Researcher: The target is the Mu-like prophage FluMu N-terminal domain-containing protein from Alphaproteobacteria.

Target sequence: MTGKFLIAATVAAGFWRCGRHFTESGIVVDGSDFTEEQWERLKAEAKLRVEEVPEDDDAGPDERAVRIAEGITTLSAEDFQRDGKPKLDSLNALLGDELGKITGAERDAVWRVVKEGGFEAPTASS

Starting minibinder: SKEFAKKLKKMNKKELLKVAEEYIKEALQAEKIDPEMAKIRIQQINLIIQRLENSKVISKAKKRLAILFLKQARKRLEKILQ

In silico complex, binder last:
């Protein structure tokens, strides 16, 4: 086996197999930690869940993009343009010290993701 | 609710992300809602968020994004109850 794997017990008390105690929250192991025979036993055990740890999980946005998305959801109604996009100046006032200058292109890309996730710009209460 | 939490603990990455997506999507489509159903959905969303926070196989960025959208879904349901 190559790569990294999460092995977690399906029972709260944990479960001993192949010389290891697996907790319910699981432990991350390397594929080379066990022999081929041991891997067959681990995968066959009903009291264990074996799950690949993805090495490339960047189908979604990176950490910078996620932080911008989070920031957008905290903005007030006056911080959004007429077209619904967040104002760039408002984003930079909120996040510029943390992230450095946010560009219009970055704002636009993140806004597309945020809209697809169901976020709606707030409306003014008055 | 206790049974739902047990189901979540057994879910792999794909199943967990799919359930989160379903709850986000359903909250967006609820214009009229039974208040008891809304309360149940809010509790279930809280459990999904906890399970996502505890995942060791979902990237930090993907967790944060899913949780962000689940929080928006929860907010929408809470608003309907007001």
């Amino acid at each position: 086996m190559t790569g990294k794997f999460l092995i977690a017990a399906t029972v709260a008390a944990g479960f001993w197999r192949c010389g290891r105690h697996f907790t319910e929250s699981g432990i991350v192991v390397d594929g080379s930690d066990f022999t081929e025979e041991q891997w067959e036993r681990l995968k066959a055990e009903a009291k264990l869940r074996v799950e690949e740890v993805p090495e490339d999980d960047d189908a979604g946005p990176d950490e910078r993009a996620v932080r911008i998305a989070e920031g957008i959801t905290t903005l007030s109604a006056e911080d959004f343009q007429r077209d619904g996009k967040p104002k760039l100046d408002s984003l930079n006032a909120l996040l510029g010290d943390e992230l450095g200058k946010i560009t219009g292109a970055e704002r636009d890309a993140v806004w597309r993701v945020v809209k697809e996730g169901g976020f709606e710009a707030p409306t003014a209460s008055s | 609710s206790k049974e739902f939490a047990k189901k979540l603990k057994k879910m792999n990455k794909k199943e967990l992300l799919k359930v989160a997506e379903e709850y986000i999507k359903e909250a967006l489509q609820a214009e009229k809602i039974d208040p008891e159903m809304a309360k149940i959905r809010i509790q279930q969303i809280n459990l999904i968020i906890q399970r996502l926070e505890n995942s060791k196989v979902i990237s930090k960025a993907k967790k944060r994004l899913a949780i962000l959208f689940l929080k928006q879904a929860r907010k929408r349901l809470e608003k309907i109850l007001q």

Modeller: All structures and binding effects here are predictions from modelled interfaces, not measurements.

Researcher: Suppose K9I goes into the binder. What happens to binding?

Modeller: Predicted binding stays put. Lys9, in the binder's first helix, only grazes target Arg49. Isoleucine rests against target Glu24 and forms a backbone hydrogen bond with Arg49, but with no net benefit, so Lys9 stays.

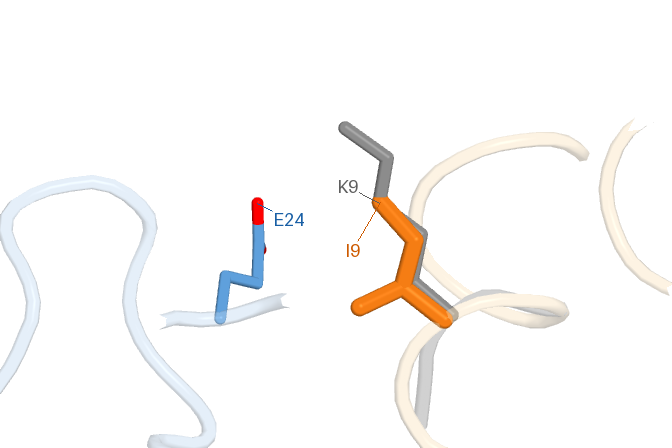
Close-up of K9I near target Glu24, with the old side chain gray, the new one orange and target residues blue. Dashes in these pictures mark polar contacts in a single prediction; only those that persist from model to model count as bonds in the text.

Researcher: Does R76V make the binder stickier?

Modeller: No, it is predicted to be less sticky, and we keep arginine. Arg76, in the binder's fourth helix, hydrogen-bonds to the backbone of target Gly118. Valine's short side chain cannot donate that bond, which may be why the variant has no reliable modelled placement.

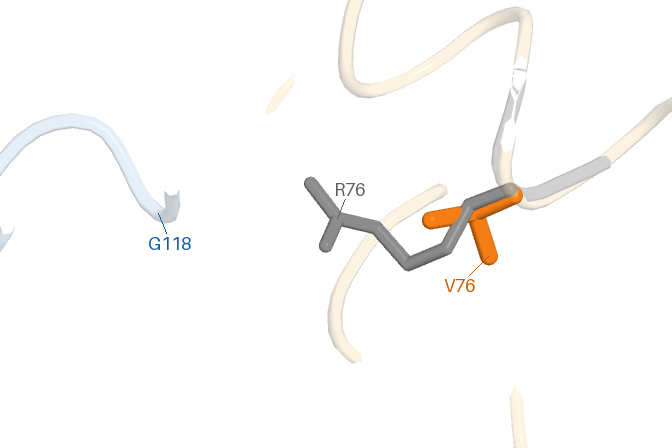
R76V laid onto the earlier design's pose, beside target Gly118.

Researcher: True or false: K56N would outperform the best design so far.

Modeller: False, the prediction is a tie, so Lys56 remains. This loop lysine touches target Leu6 and hydrogen-bonds to the Gly26 backbone. Asparagine trades both for contact with target Val28, suggesting that the hydrogen bond is dispensable.

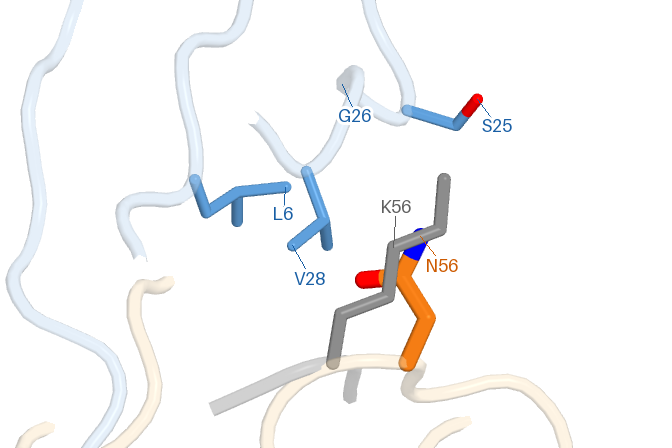
K56N with target Leu6, Gly26 and Val28.

Researcher: What would you anticipate from M11F?

Modeller: Essentially no predicted change, and it is not kept. Met11, in a binder loop, has no persistent target contact, and phenylalanine merely brushes target Arg49 and Glu51. Gains at the binder's Lys9 and Lys10 may be offset by losses at its Val57 and Phe69.

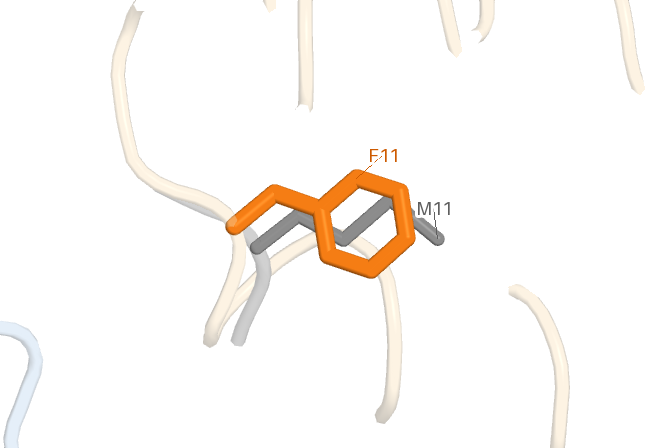
M11F, with no target residue near enough to be drawn.

Researcher: What happens to binding with A61T?

Modeller: Predicted binding increases, making this candidate the best design so far. Ala61, in the binder's fourth helix, hardly reaches the target. Threonine nestles against target Pro61, Glu63 and Val66 and hydrogen-bonds to the Pro61 backbone. Its methyl and hydroxyl seem to suit this partly polar patch. Binder Arg64 also loses a close approach to the like-charged target Arg67.

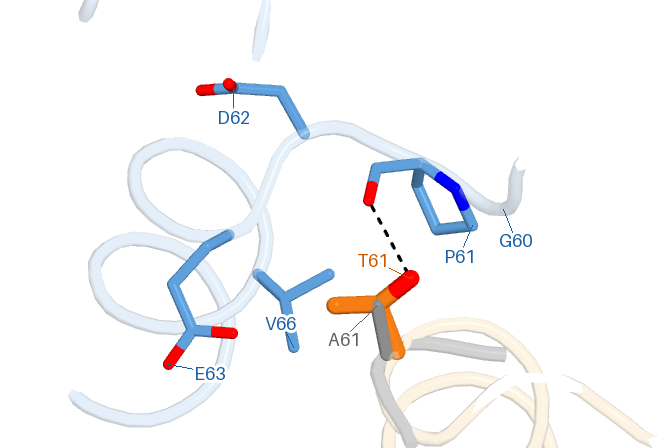
A61T with target Pro61, Glu63 and Val66.

Researcher: Does adding M37E make it stickier?

Modeller: No, about equally sticky in the model, so Met37 stays. Neither side chain at this third-helix position holds a contact with the target, so the new charge probably has little to act on.

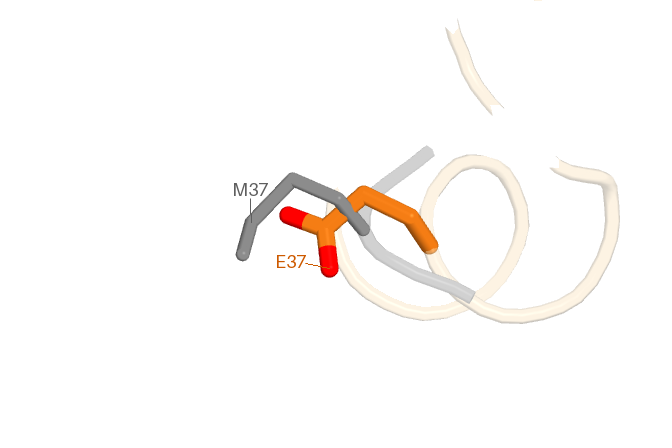
M37E, with no target residue within drawing range.

Researcher: True or false: K56L/F69H would beat the best design so far.

Modeller: True, it is predicted to, and both mutations carry forward. In the binder's loop, leucine gives up lysine's hydrogen bond to target Gly26 and sits loosely by Leu6, Val28, Val53 and Pro54. In the fourth helix, Phe69 covers target Val113, Val114 and Gly117, whereas histidine retains only Gly117. These thinner contacts don't explain the gain, and neither mutation can be credited alone.

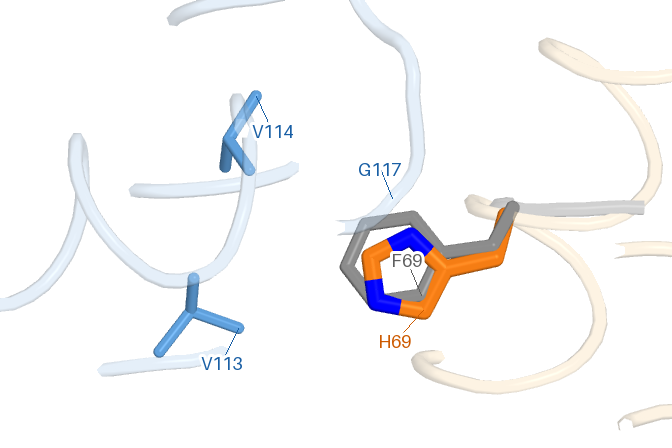
F69H with target Val113, Val114 and Gly117.

Researcher: What outcome would you expect from L68N?

Modeller: A steep predicted decline, so leucine stays. Leu68, in the binder's fourth helix, lies against Ala69, Glu70 and Thr73 of a target helix. With polar asparagine, the model finds no convincing bound arrangement, suggesting that this nonpolar contact anchors the interface.

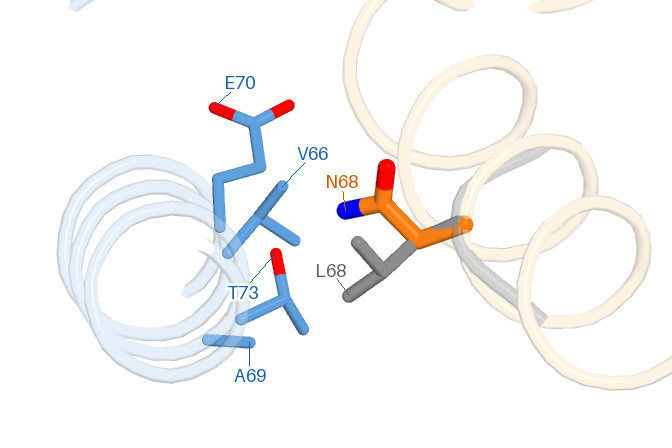
L68N laid onto the earlier design's pose, with target Ala69, Glu70 and Thr73.

Researcher: Say we introduce L65M. What does binding do?

Modeller: It holds level in the prediction, and Leu65 is retained. This fourth-helix leucine skims target Val66 and Val113. Flexible methionine settles against both, plus target Ala69, but the fuller contact brings no clear advantage.

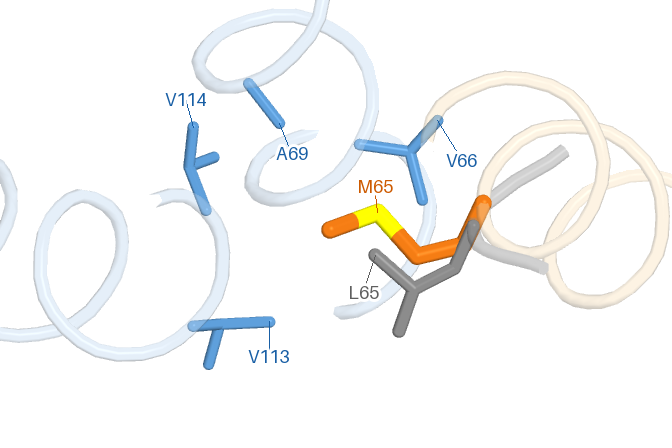
L65M with target Val66, Ala69 and Val113.

Researcher: Is the binder stickier with R76K?

Modeller: No, it is predicted to be about as sticky, so Arg76 remains. Arginine now has a salt bridge to target Glu120 as well as its hydrogen bond to Gly118. Lysine loses the bridge but keeps the hydrogen bond. Taken with the valine result, this suggests that a long donor reaching Gly118 matters more than the bridge.

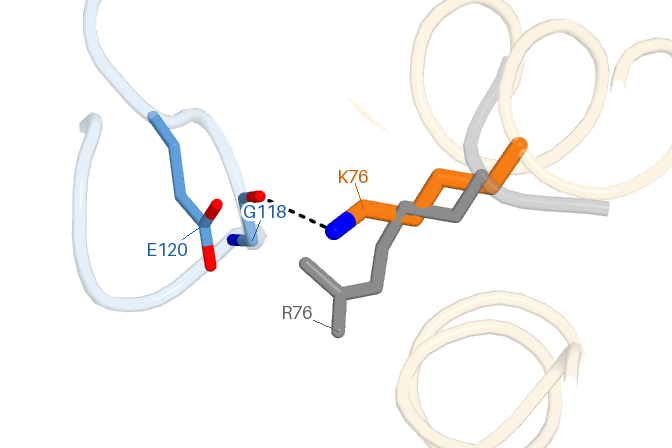
R76K with target Gly118 and Glu120.

Researcher: True or false: L28F/T61S would outperform the best design so far.

Modeller: False, it is predicted to fall far short, and both are dropped. In the binder's second helix, phenylalanine presses on target Gly118, which Leu28 only brushes, and binder Arg76 loses its hydrogen bond there. Thr61 currently hydrogen-bonds to target Asp57 and touches Asp62 and Glu63, while serine meets only Pro61. Either crowding by the ring or the missing methyl could be responsible.

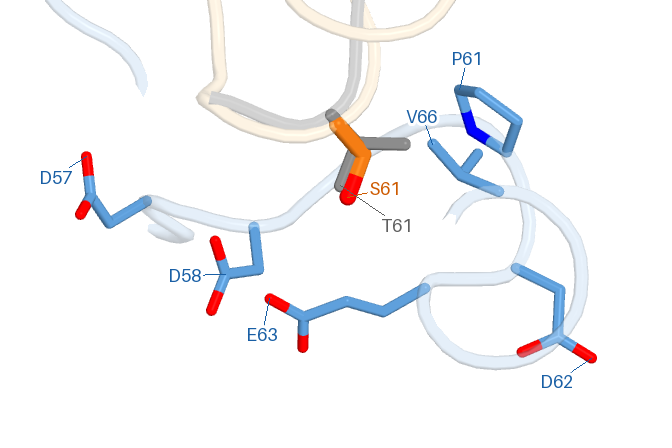
T61S with target Asp57, Pro61, Asp62 and Glu63.

Researcher: What would you anticipate from V57W/Q72V?

Modeller: A predicted decline, so neither is kept. The binder's loop residue Val57 fits against target Leu6 and Glu51, but bulky tryptophan holds only Leu6. In the fourth helix, valine preserves Gln72's contact with target Phe119 and adds Gly118. Poor fit in the loop is plausible, though the effects cannot be separated.

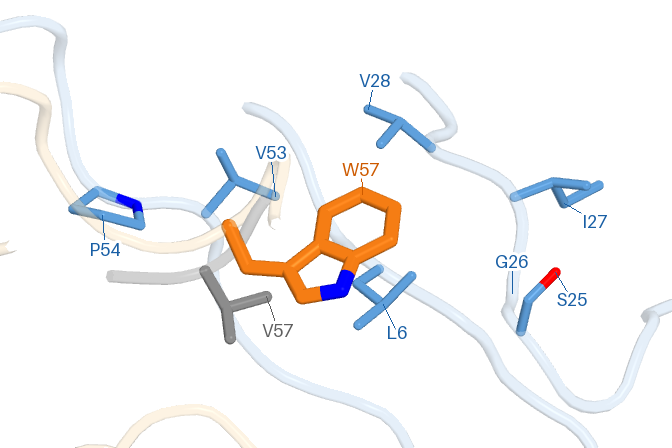
V57W with target Leu6, Val28, Val53 and Pro54.

Researcher: What happens to binding if we introduce L56W?

Modeller: Computed binding decreases, and Leu56 stays. Tryptophan makes firmer contact than leucine with target Leu6 and Val28, yet binder Lys10 and Lys13 lose their backbone hydrogen bonds to target Arg49 and Glu51. Although other bonds form, the large ring may nudge the binder off that strand.

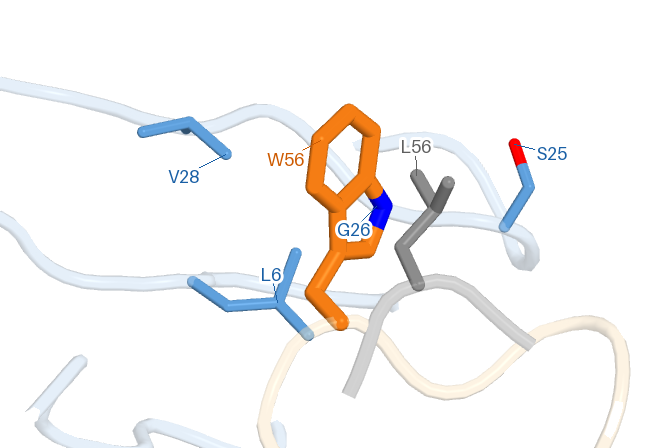
L56W with target Leu6 and Val28.

Researcher: Does L28T/R64Q make it stickier?

Modeller: No, far less sticky by prediction, so both are discarded. At binder position 28, threonine, like leucine, only skirts target Gly117 and Gly118. In the fourth helix, glutamine keeps Arg64's contact with target Val66 but loses its salt bridges to Glu63 and Glu70. The lost charge is the likelier cause, though Leu28 could also support the binder's fold.

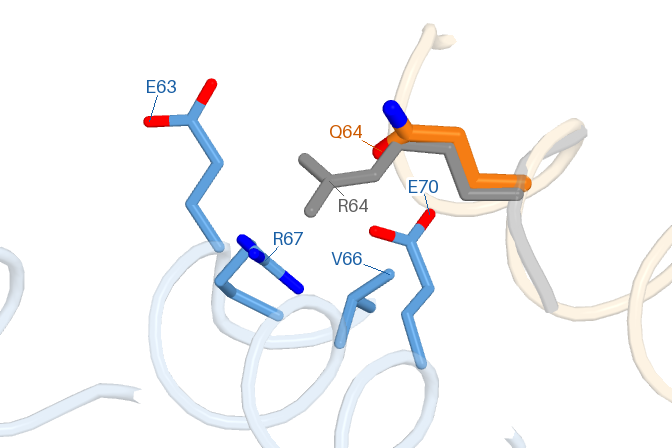
R64Q with target Glu63, Val66, Arg67 and Glu70.

Researcher: True or false: S59K would outperform the best design so far.

Modeller: True, according to the prediction, and this candidate takes over. Ser59, in the binder's loop, touches target Pro54. Lysine keeps that contact and reaches target Asp57 to form a salt bridge. A long, positive side chain appears well matched to this acidic loop.

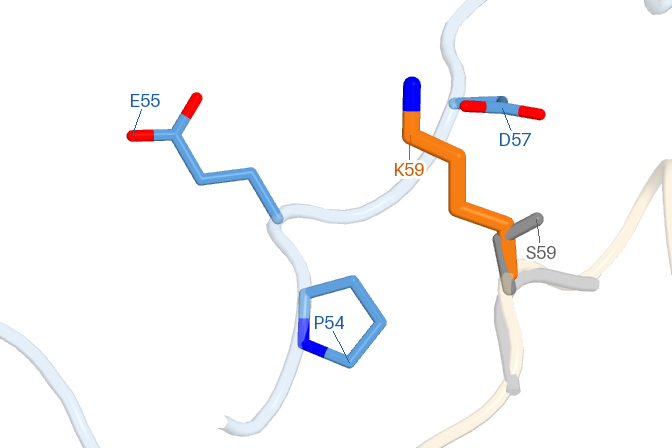
S59K with target Pro54, Glu55 and Asp57.

Researcher: What would you expect from I24Q/M37E?

Modeller: Essentially no change in predicted binding, so neither is adopted. Ile24, in the binder's second helix, rests on target Gly117, while glutamine only grazes Glu116 and Gly117. Binder position 37 again has no lasting target contact. Both sites seem tolerant.

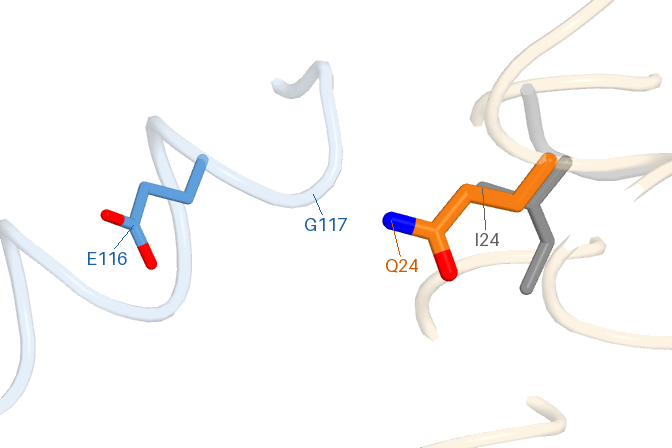
I24Q with target Glu116 and Gly117.

Researcher: Which design is best overall?

Modeller: The one carrying K56L/S59K/A61T/F69H. Its interface is modelled with confidence, and it is predicted to bind far better than the starting design.

Final sequence: SKEFAKKLKKMNKKELLKVAEEYIKEALQAEKIDPEMAKIRIQQINLIIQRLENSLVIKKTKKRLAILHLKQARKRLEKILQ

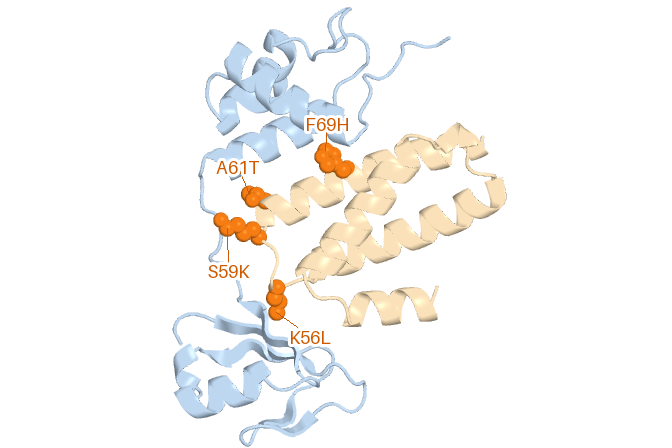
The final complex, with the target pale blue, the binder pale orange and side chains that differ from the start as orange spheres.

Researcher: So what does this target want from a binder?

Modeller: The predictions favor an interface carried by the binder's fourth helix and the loop before it. That means nonpolar Leu68 against target Ala69, Glu70 and Thr73, and a long donor, arginine or lysine, at binder position 76 for the target's Gly118 backbone. The target's acidic stretch suits binder Lys59 and Thr61 near Asp57, and probably Arg64 by Glu63 and Glu70. Binder Leu56 and His69 are supported only as a pair.

The predictions argue against asparagine at binder position 68, valine at 76 and tryptophan at 56. Less certainly, they disfavor tryptophan at 57, serine at 61, replacing Leu28 and removing Arg64's charge. Extra contact alone, as at binder positions 9 and 65, brings no predicted gain.